Designing a minibinder against a thioredoxin-dependent peroxiredoxin

Target, a thioredoxin-dependent peroxiredoxin from Burkholderiales: MSLSSKINTLKVSMADKVPLEALQAMGNAAQALASSGIAQKALKVGARAPTFELPDADGHIVPLNDLLKDGPVVLTFYRGQWCPFCNLTLAALQRELSQIKKTGATLIAVSPQTPAATGATVKATKTEFPVLSDAGNKVARAFGLVFSLSAEMRPIYHQLGADLPTVNGDASYELPLAATYVIGRDRHIAYAFVDSDYSKRMEPSEIVRVLKTL

Starting binder: GDDSLENMENLDLFEYAMLLAFLNFDEAKEPAEIFIDDDELLELFEEIYFTDDDEEFEELLEEFAERIEDDVAEELLEAALYYQRRRRRARRR

Predicted starting complex, target first:
Amino acid sequence: MSLSSKINTLKVSMADKVPLEALQAMGNAAQALASSGIAQKALKVGARAPTFELPDADGHIVPLNDLLKDGPVVLTFYRGQWCPFCNLTLAALQRELSQIKKTGATLIAVSPQTPAATGATVKATKTEFPVLSDAGNKVARAFGLVFSLSAEMRPIYHQLGADLPTVNGDASYELPLAATYVIGRDRHIAYAFVDSDYSKRMEPSEIVRVLKTL
Amino acid sequence: GDDSLENMENLDLFEYAMLLAFLNFDEAKEPAEIFIDDDELLELFEEIYFTDDDEEFEELLEEFAERIEDDVAEELLEAALYYQRRRRRARRR
Repeated sequence: MSLSSKINTLKVSMADKVPLEALQAMGNAAQALASSGIAQKALKVGARAPTFELPDADGHIVPLNDLLKDGPVVLTFYRGQWCPFCNLTLAALQRELSQIKKTGATLIAVSPQTPAATGATVKATKTEFPVLSDAGNKVARAFGLVFSLSAEMRPIYHQLGADLPTVNGDASYELPLAATYVIGRDRHIAYAFVDSDYSKRMEPSEIVRVLKTL
Repeated sequence: GDDSLENMENLDLFEYAMLLAFLNFDEAKEPAEIFIDDDELLELFEEIYFTDDDEEFEELLEEFAERIEDDVAEELLEAALYYQRRRRRARRR
């Protein structure tokens, strides 16, 4: 059975089993996000990346421009440790870290989590690259990645153990779309994956391939 | 009502994993069997579903992830088990 056939069967098998209120909230939120235009606002290949300076878990400031002096930067936006897909993405990038470093590039990850929650994430995921705290999603917003979690979805997130006000240190309920960029030394984006496009997946091997052309 | 499939139209693996996390094991077994046809792997899926100890959960989940060969099925079911675990822990406290 093909993957697309399995996904369709999955939808049918769940349709009458899941809580109706949760399904309606998710459907409404997905529709609102799709119609918001956020995918068009996200920075794409060829755009000039915004500059930024962000703290790591220990409070040490990491300026993008300093990293770019040493080589290209692989920048990944993730939502938080509470998100299993984000953890899988960080693990995939960690497995490719040596290949990324061989090209001269630096890998960094960014989320709205507090420095304390960021430190917990680093320990849990055993990442060996800088993981930075983007308080208030300031950098994510400059990349066009920020959305506000709908009021209907907030209790669902709480039920699933994602206490956003605690892990992010504010009550905004704003989150970034997961995204991975390669930023060249000239501060132009050479690769972009933004997790709002069903037709694409983040491919660490493609990131390495792009890095080799820089 | 009869809108359920319509509400799933724009959902992706992330939302499917969250929806699966709301199912009890008896309800989750049939959806999981779409991706798992190995009886030992299904037994492992059940064991993870009911494991209370955090270290045991992580160990069993790692074994599950190593044995499931379909990358998309791995991502989906692993995420669903994590969300389900977080849901159980959130309710316990």

All structures and binding changes here come from a prediction model, not from laboratory measurement.

1. With the replacement R86Y, predicted affinity falls sharply. R86, in the binder's sixth helix, lies against target W82. Tyrosine keeps that contact and adds target Q81, but the binder shifts, and its second helix loses contacts with target M14 and M26. Fitting the ring may come at the expense of packing elsewhere. The starting binder remains the working design.

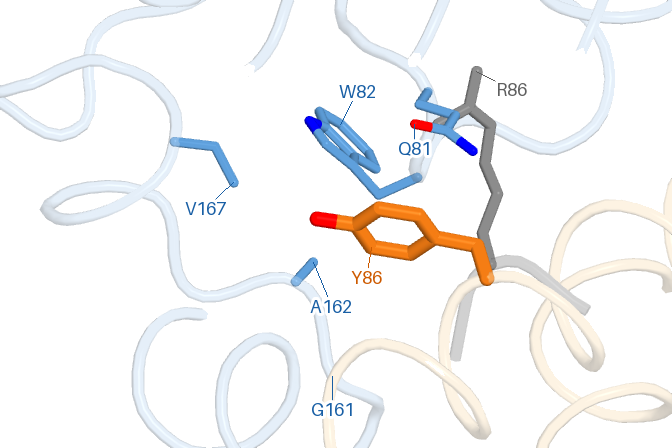
R86Y in overlay near target Q81, W82 and G161, with the old side chain gray, the new one orange and target residues blue. Each close-up shows one of several predicted models, with close polar atoms joined by dashes; the discussion ignores those that don't recur across predictions.

2. S4A/V72E is superior by the score and becomes the working design. In the first helix, alanine gives up serine's hydrogen bond to the backbone of target A15 but still rests against that residue. In the sixth, glutamate touches target L3 as valine did. Binder D70 loses its salt bridge to target K6. These contacts do not explain the gain, and neither replacement can be credited alone.

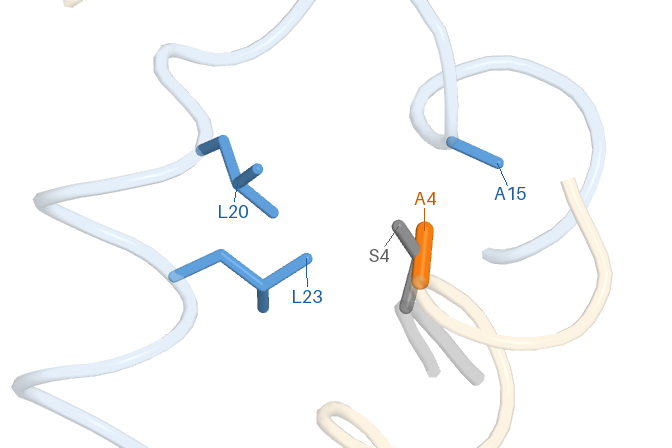
S4A beside target A15, L20 and L23.

3. L23Q/R86K comes out far behind in the prediction and is dropped. The model cannot place this variant reliably. In the working design, the binder's loop residue L23 covers target K17 and V18, while R86 now hydrogen-bonds to the backbone of target G161 as well as touching W82. Glutamine makes a greasy contact polar, and lysine keeps the charge without arginine's flat guanidinium group. Either could matter.

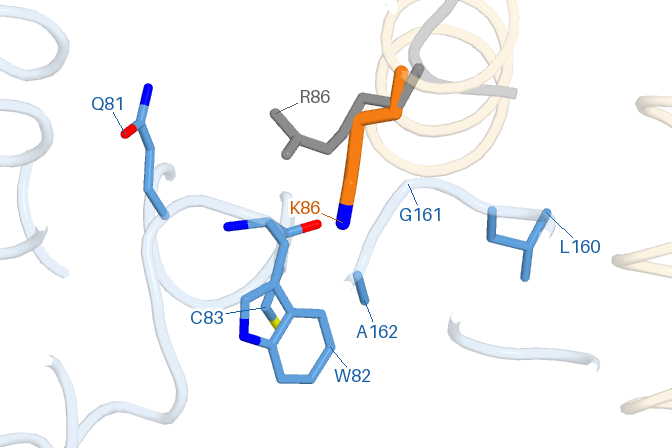
R86K in overlay near target W82, L160 and G161.

4. Predicted binding is greatly reduced by A4F/L20F/E27L, which has no dependable bound arrangement and is set aside. Binder A4 had rested on target A15 and L20 on target M14, while E27 only grazed target K17. Two aromatic rings may be too much for sites filled by smaller side chains, although the lost charge at position 27 could also contribute.

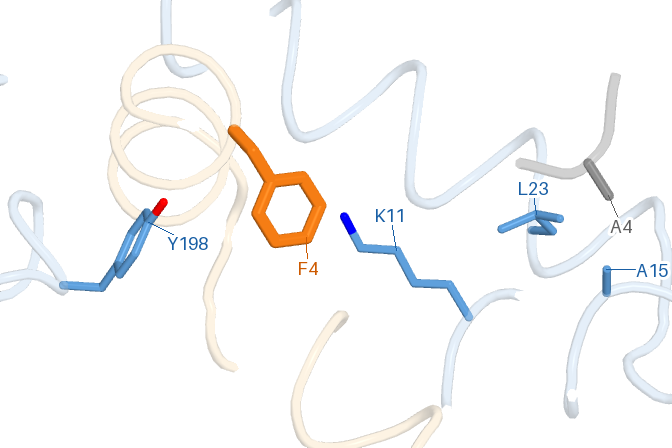
A4F in overlay near target K11, A15 and L23.

5. I34Q/D70L/E75Q is far inferior by the score and is not kept. Its position on the target is uncertain. I34, in the binder's third helix, had nestled against target K6, T9 and L10, whereas D70 hardly reached target L3. Binder E75 had touched target L88 and paired with R201. The two glutamines remove a hydrophobic side chain and a salt bridge together, so their costs cannot be separated.

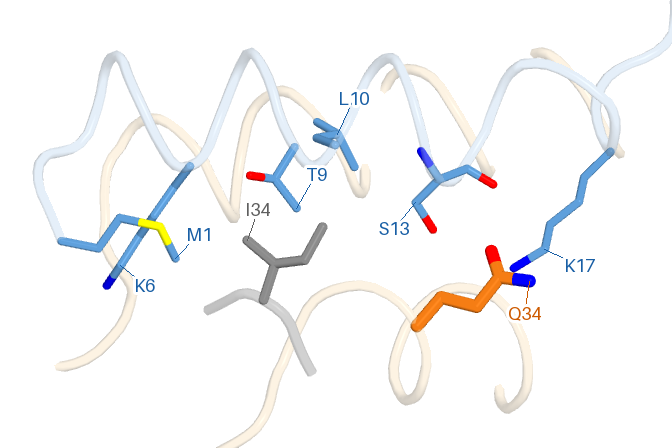
I34Q in overlay near target K6, T9 and L10.

6. Predicted affinity rises with Y16V, which is carried forward. The tyrosine, in the binder's second helix, spanned target I7, L10, K11 and M14, while valine touches only K11 and M14. Nearby, binder L13 now reaches target I7, and the backbone of binder L11 hydrogen-bonds to target K11. The smaller side chain plausibly lets its neighbors settle against the target helix. A residue with many contacts is not necessarily the best fit.

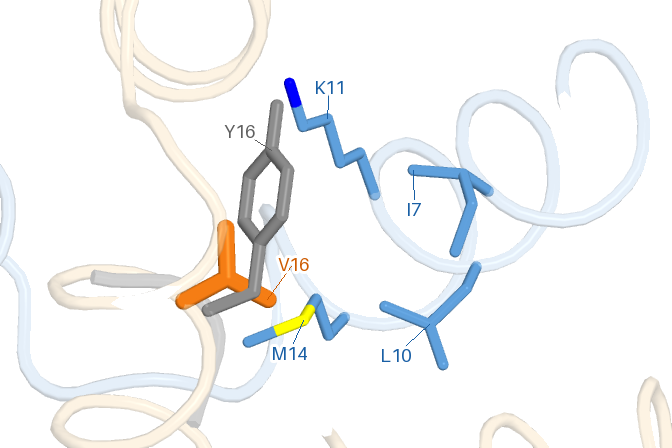
Y16V beside target I7, L10, K11 and M14.

7. For L13D/L23M/R86Y, predicted binding is much reduced, and the working design stands. Binder position 13 trades target I7 and Y198 for F85 and a salt bridge to R201. Methionine at 23 moves from target K17 and V18 to M14. Tyrosine at 86 touches target Q81 and W82 but loses the G161 hydrogen bond. The new salt bridge does not rescue the combination, and step 1 makes the tyrosine a likely contributor.

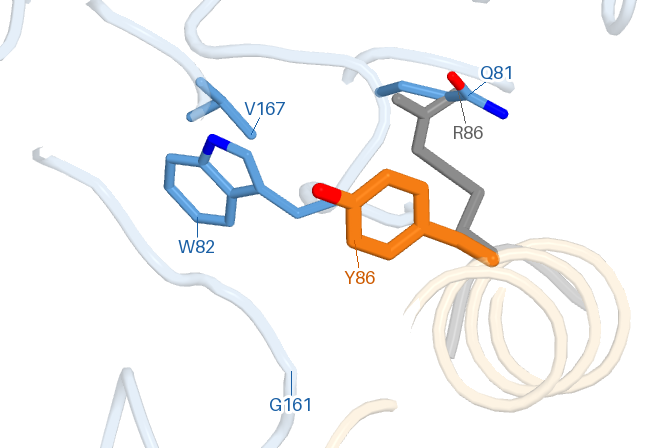
R86Y in overlay near target Q81, W82, G161 and V167.

8. R86Y/R93Q also ends up far behind in the prediction and is discarded. The binder's terminal R93 only brushed target H158, and glutamine finds no lasting partner. Y86 again exchanges target G161 for Q81. The binder shifts, separating its A17 from target F85 and its M18 from target M26. The resemblance to step 1 points toward position 86.

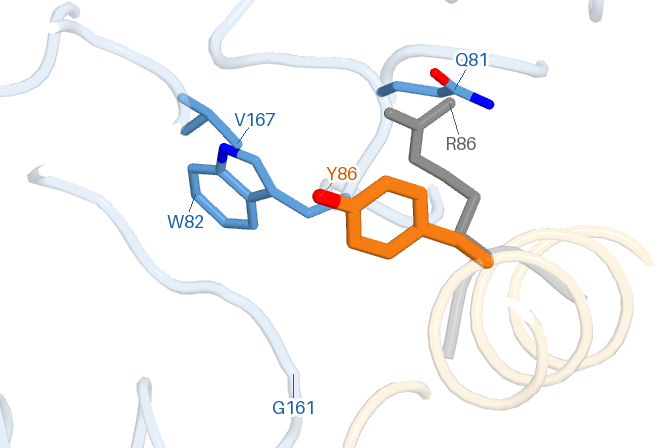
R86Y in overlay beside target Q81, W82 and G161.

9. F14Y/E27D/A79L lowers predicted affinity steeply and is not adopted. In the second helix, tyrosine retains phenylalanine's contacts with target C83 and F85 but loses R79. Binder D27 lies against target K17. Leucine at 79 adds target L88 to alanine's P84 and F85, while binder A17 loses F85 and binder E75 loses L88. The larger side chains may be crowding out their neighbors.

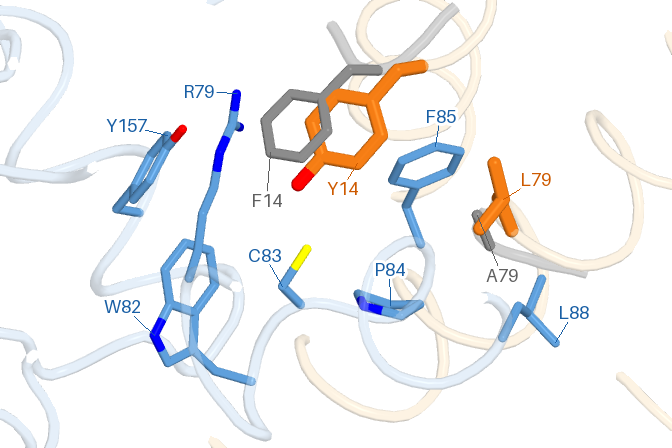
F14Y/A79L around target R79, C83, P84, F85 and L88.

10. By the score, D12W/A17F/E75M is much inferior, and the working design is retained. No trustworthy complex emerges. The binder's loop residue D12 had touched target Y198, and its small A17 had sat against target F85. Both become bulky aromatics, while methionine at 75 cannot pair with target R201. Crowding and the lost charge are both reasonable explanations.

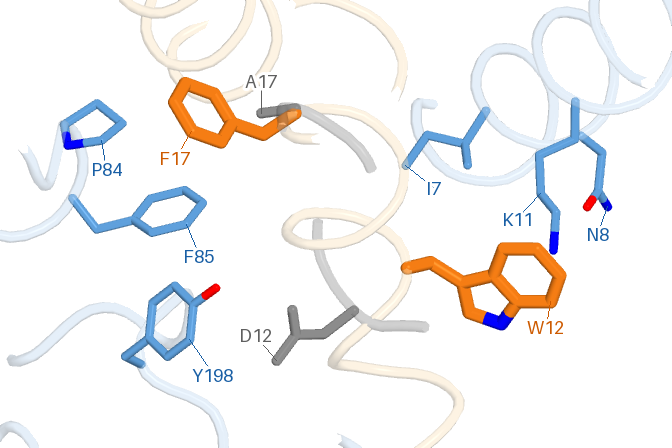
D12W/A17F near target F85 and Y198.

11. E78W/A79I/Y83V, all in the sixth helix, comes out well behind in the prediction and is left out. Tryptophan covers target P84 and L88, where glutamate scarcely reached L88. I79 keeps target P84 and F85, and V83 keeps target P84 and L160, so the local contacts do little to explain the large loss. As in step 9, however, enlarging binder position 79 coincides with binder A17 leaving target F85.

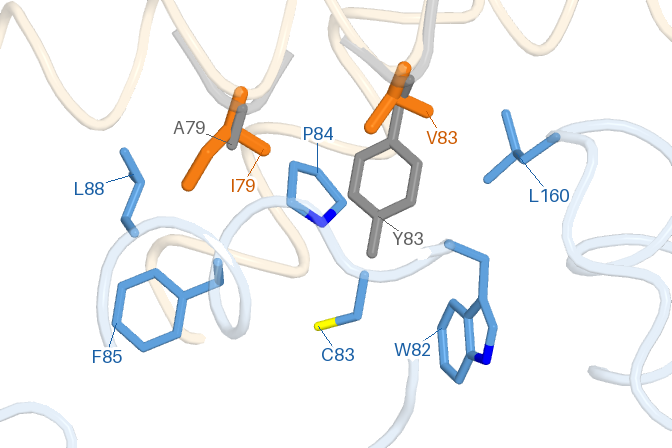
Y83V/A79I around target P84, F85, L88 and L160.

12. Predicted binding is essentially unchanged by N7L/L13D, so the working design stays. In the first helix, leucine keeps asparagine's contact with target L23 and adds Q24. Aspartate at binder position 13 gives up packing against target I7 and Y198 and only skims I7 and F85. Either both replacements are tolerated or their effects cancel. This suggests that L13D was not the main problem in step 7.

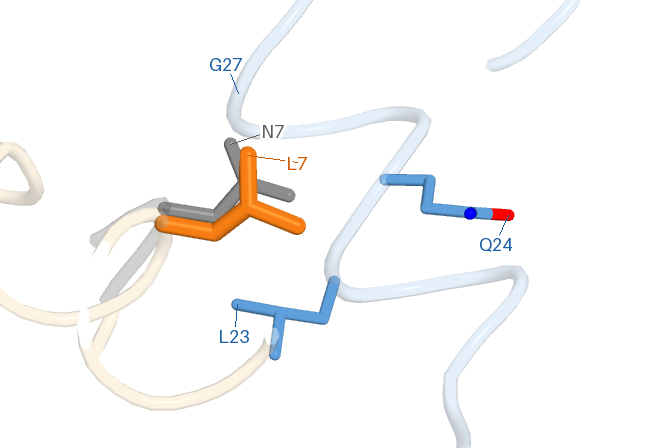
N7L beside target L23, Q24 and G27.

13. With L23F/E75W/R87E, predicted affinity drops heavily, and the variant is abandoned. The model finds no convincing placement. A ring supplants the binder leucine that met target K17 and V18, tryptophan removes the salt bridge to target R201, and the charge is reversed where binder R87 touched target Q159 and L160. This is the third unfavorable combination lacking E75, though none isolates it.

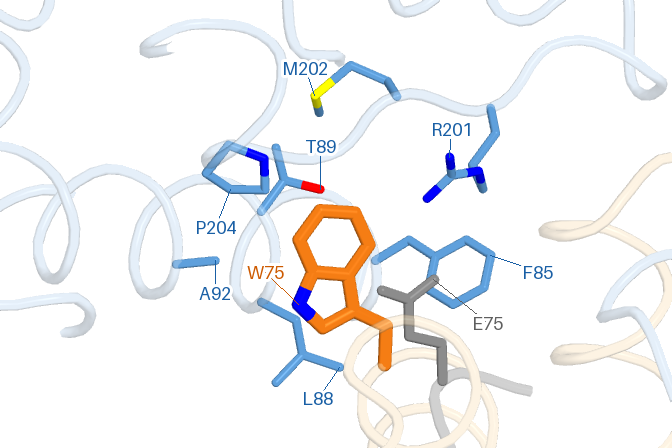
E75W near target F85, L88 and R201.

14. R86Y, alone on the present working design, is again far inferior by the score and is not kept. The ring meets target Q81 and W82, and the hydrogen bond to target G161 disappears. Farther away, binder V16 loses target M14. Since tyrosine was also costly in step 1, before that bond was seen, arginine's slender, flexible shape probably matters too.

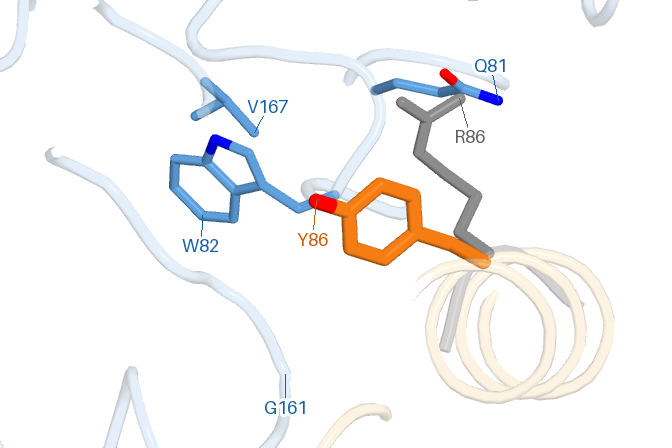
R86Y in overlay among target Q81, W82, G161 and V167.

15. Predicted binding is strongly reduced for L19D/L23I, which cannot be positioned with confidence and is dropped. L19, in the binder's second helix, had filled a hydrophobic patch formed by target V18, A22, L23 and M26. Burying a carboxylate there would be expensive, making L19D the likelier cause. Isoleucine at binder position 23 might also fit target K17 and V18 differently.

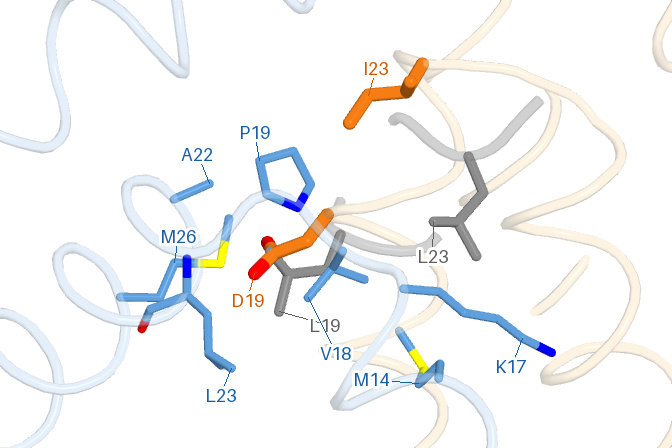
L19D/L23I in overlay near target K17, V18, A22, L23 and M26.

16. R67S comes out about level in the prediction and is not carried forward. This position in the binder's fifth helix makes no persistent target contact as either arginine or serine, which is consistent with the lack of effect.

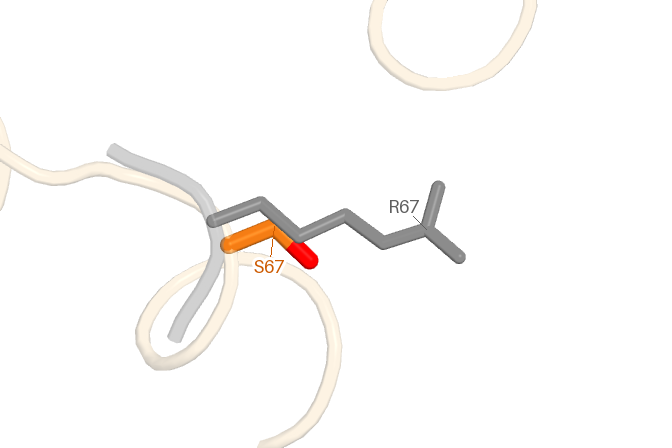
R67S, with no target residue close enough to be drawn.

17. Predicted binding is improved by M8L/P31T/R87A, which becomes the working design. Binder L8 keeps methionine's contacts with target K11, M14, A15 and L23, and its backbone hydrogen-bonds to K11, while binder L11 loses its own such bond. T31 keeps target L10 but releases S13, and A87 keeps target L160 but releases Q159. Leucine may fit more snugly, or removing proline may steady the third helix, but no single replacement can claim the gain.

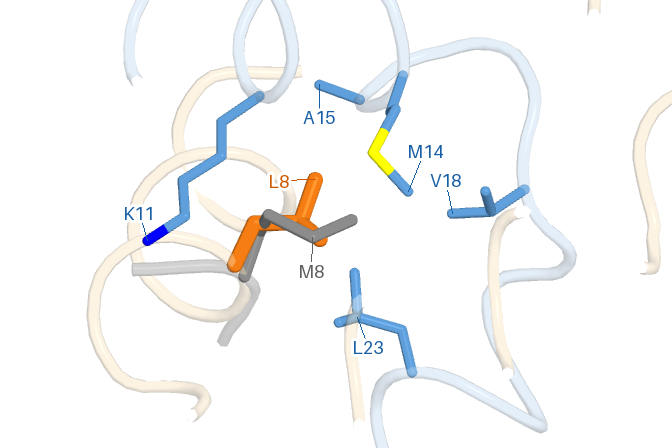
M8L beside target K11, M14, A15 and L23.

18. R86Y/A90R sends predicted affinity far down and is rejected. This time tyrosine lies against target L160 and G161, without arginine's W82 contact or hydrogen bond. Binder R90 reaches target Q159, which alanine only grazed. Binder F22 loses target I156 and L160, suggesting once more that a ring at 86 disturbs packing elsewhere.

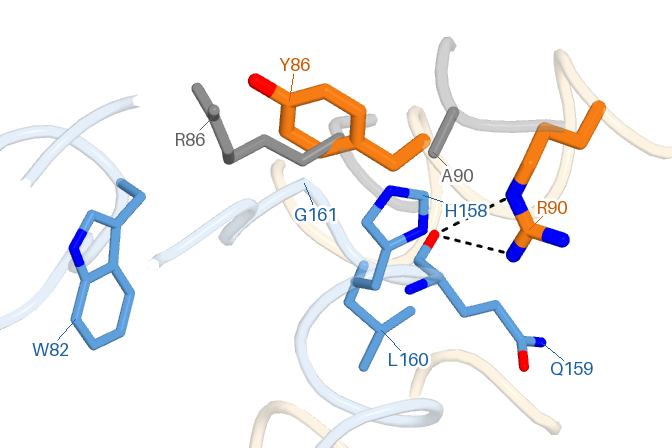
R86Y/A90R near target W82, Q159, L160 and G161.

The best design overall is that of step 17, carrying S4A/M8L/Y16V/P31T/V72E/R87A. It is far superior to the starting binder by the score, and its interface is predicted with confidence.

Final binder: GDDALENLENLDLFEVAMLLAFLNFDEAKETAEIFIDDDELLELFEEIYFTDDDEEFEELLEEFAERIEDDEAEELLEAALYYQRRARRARRR

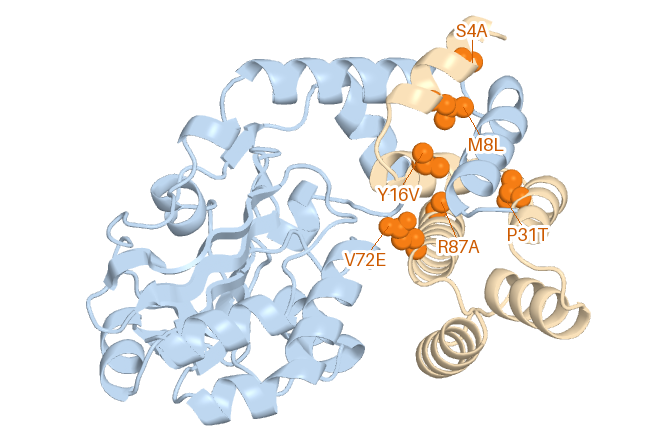
The whole final complex, with the target pale blue, the binder pale orange and side chains that differ from the start as orange spheres.

The predictions favor a broad, closely fitted hydrophobic face. Binder L8, V16 and L20 gather around target M14, and at 16 valine is preferred to tyrosine. Binder M18, L19 and F22 cover target V18, A22, M26, I156 and L160, while I34 and F35 meet target L10. Around target P84 and F85, the favored arrangement is binder F14 with small alanines at 17 and 79. Two charged binder residues appear worth keeping: R86, against target W82 and the G161 backbone, and E75, paired with target R201.

The clearest thing to avoid is tyrosine at binder position 86. The predictions also disfavor polar side chains at 19 and 34, added bulk at 4, 17, 20 and 79, and replacing L23 or E75, although that evidence comes only from combined replacements. Across these steps, the fit of the whole surface appears to count for more than extra contacts at one position.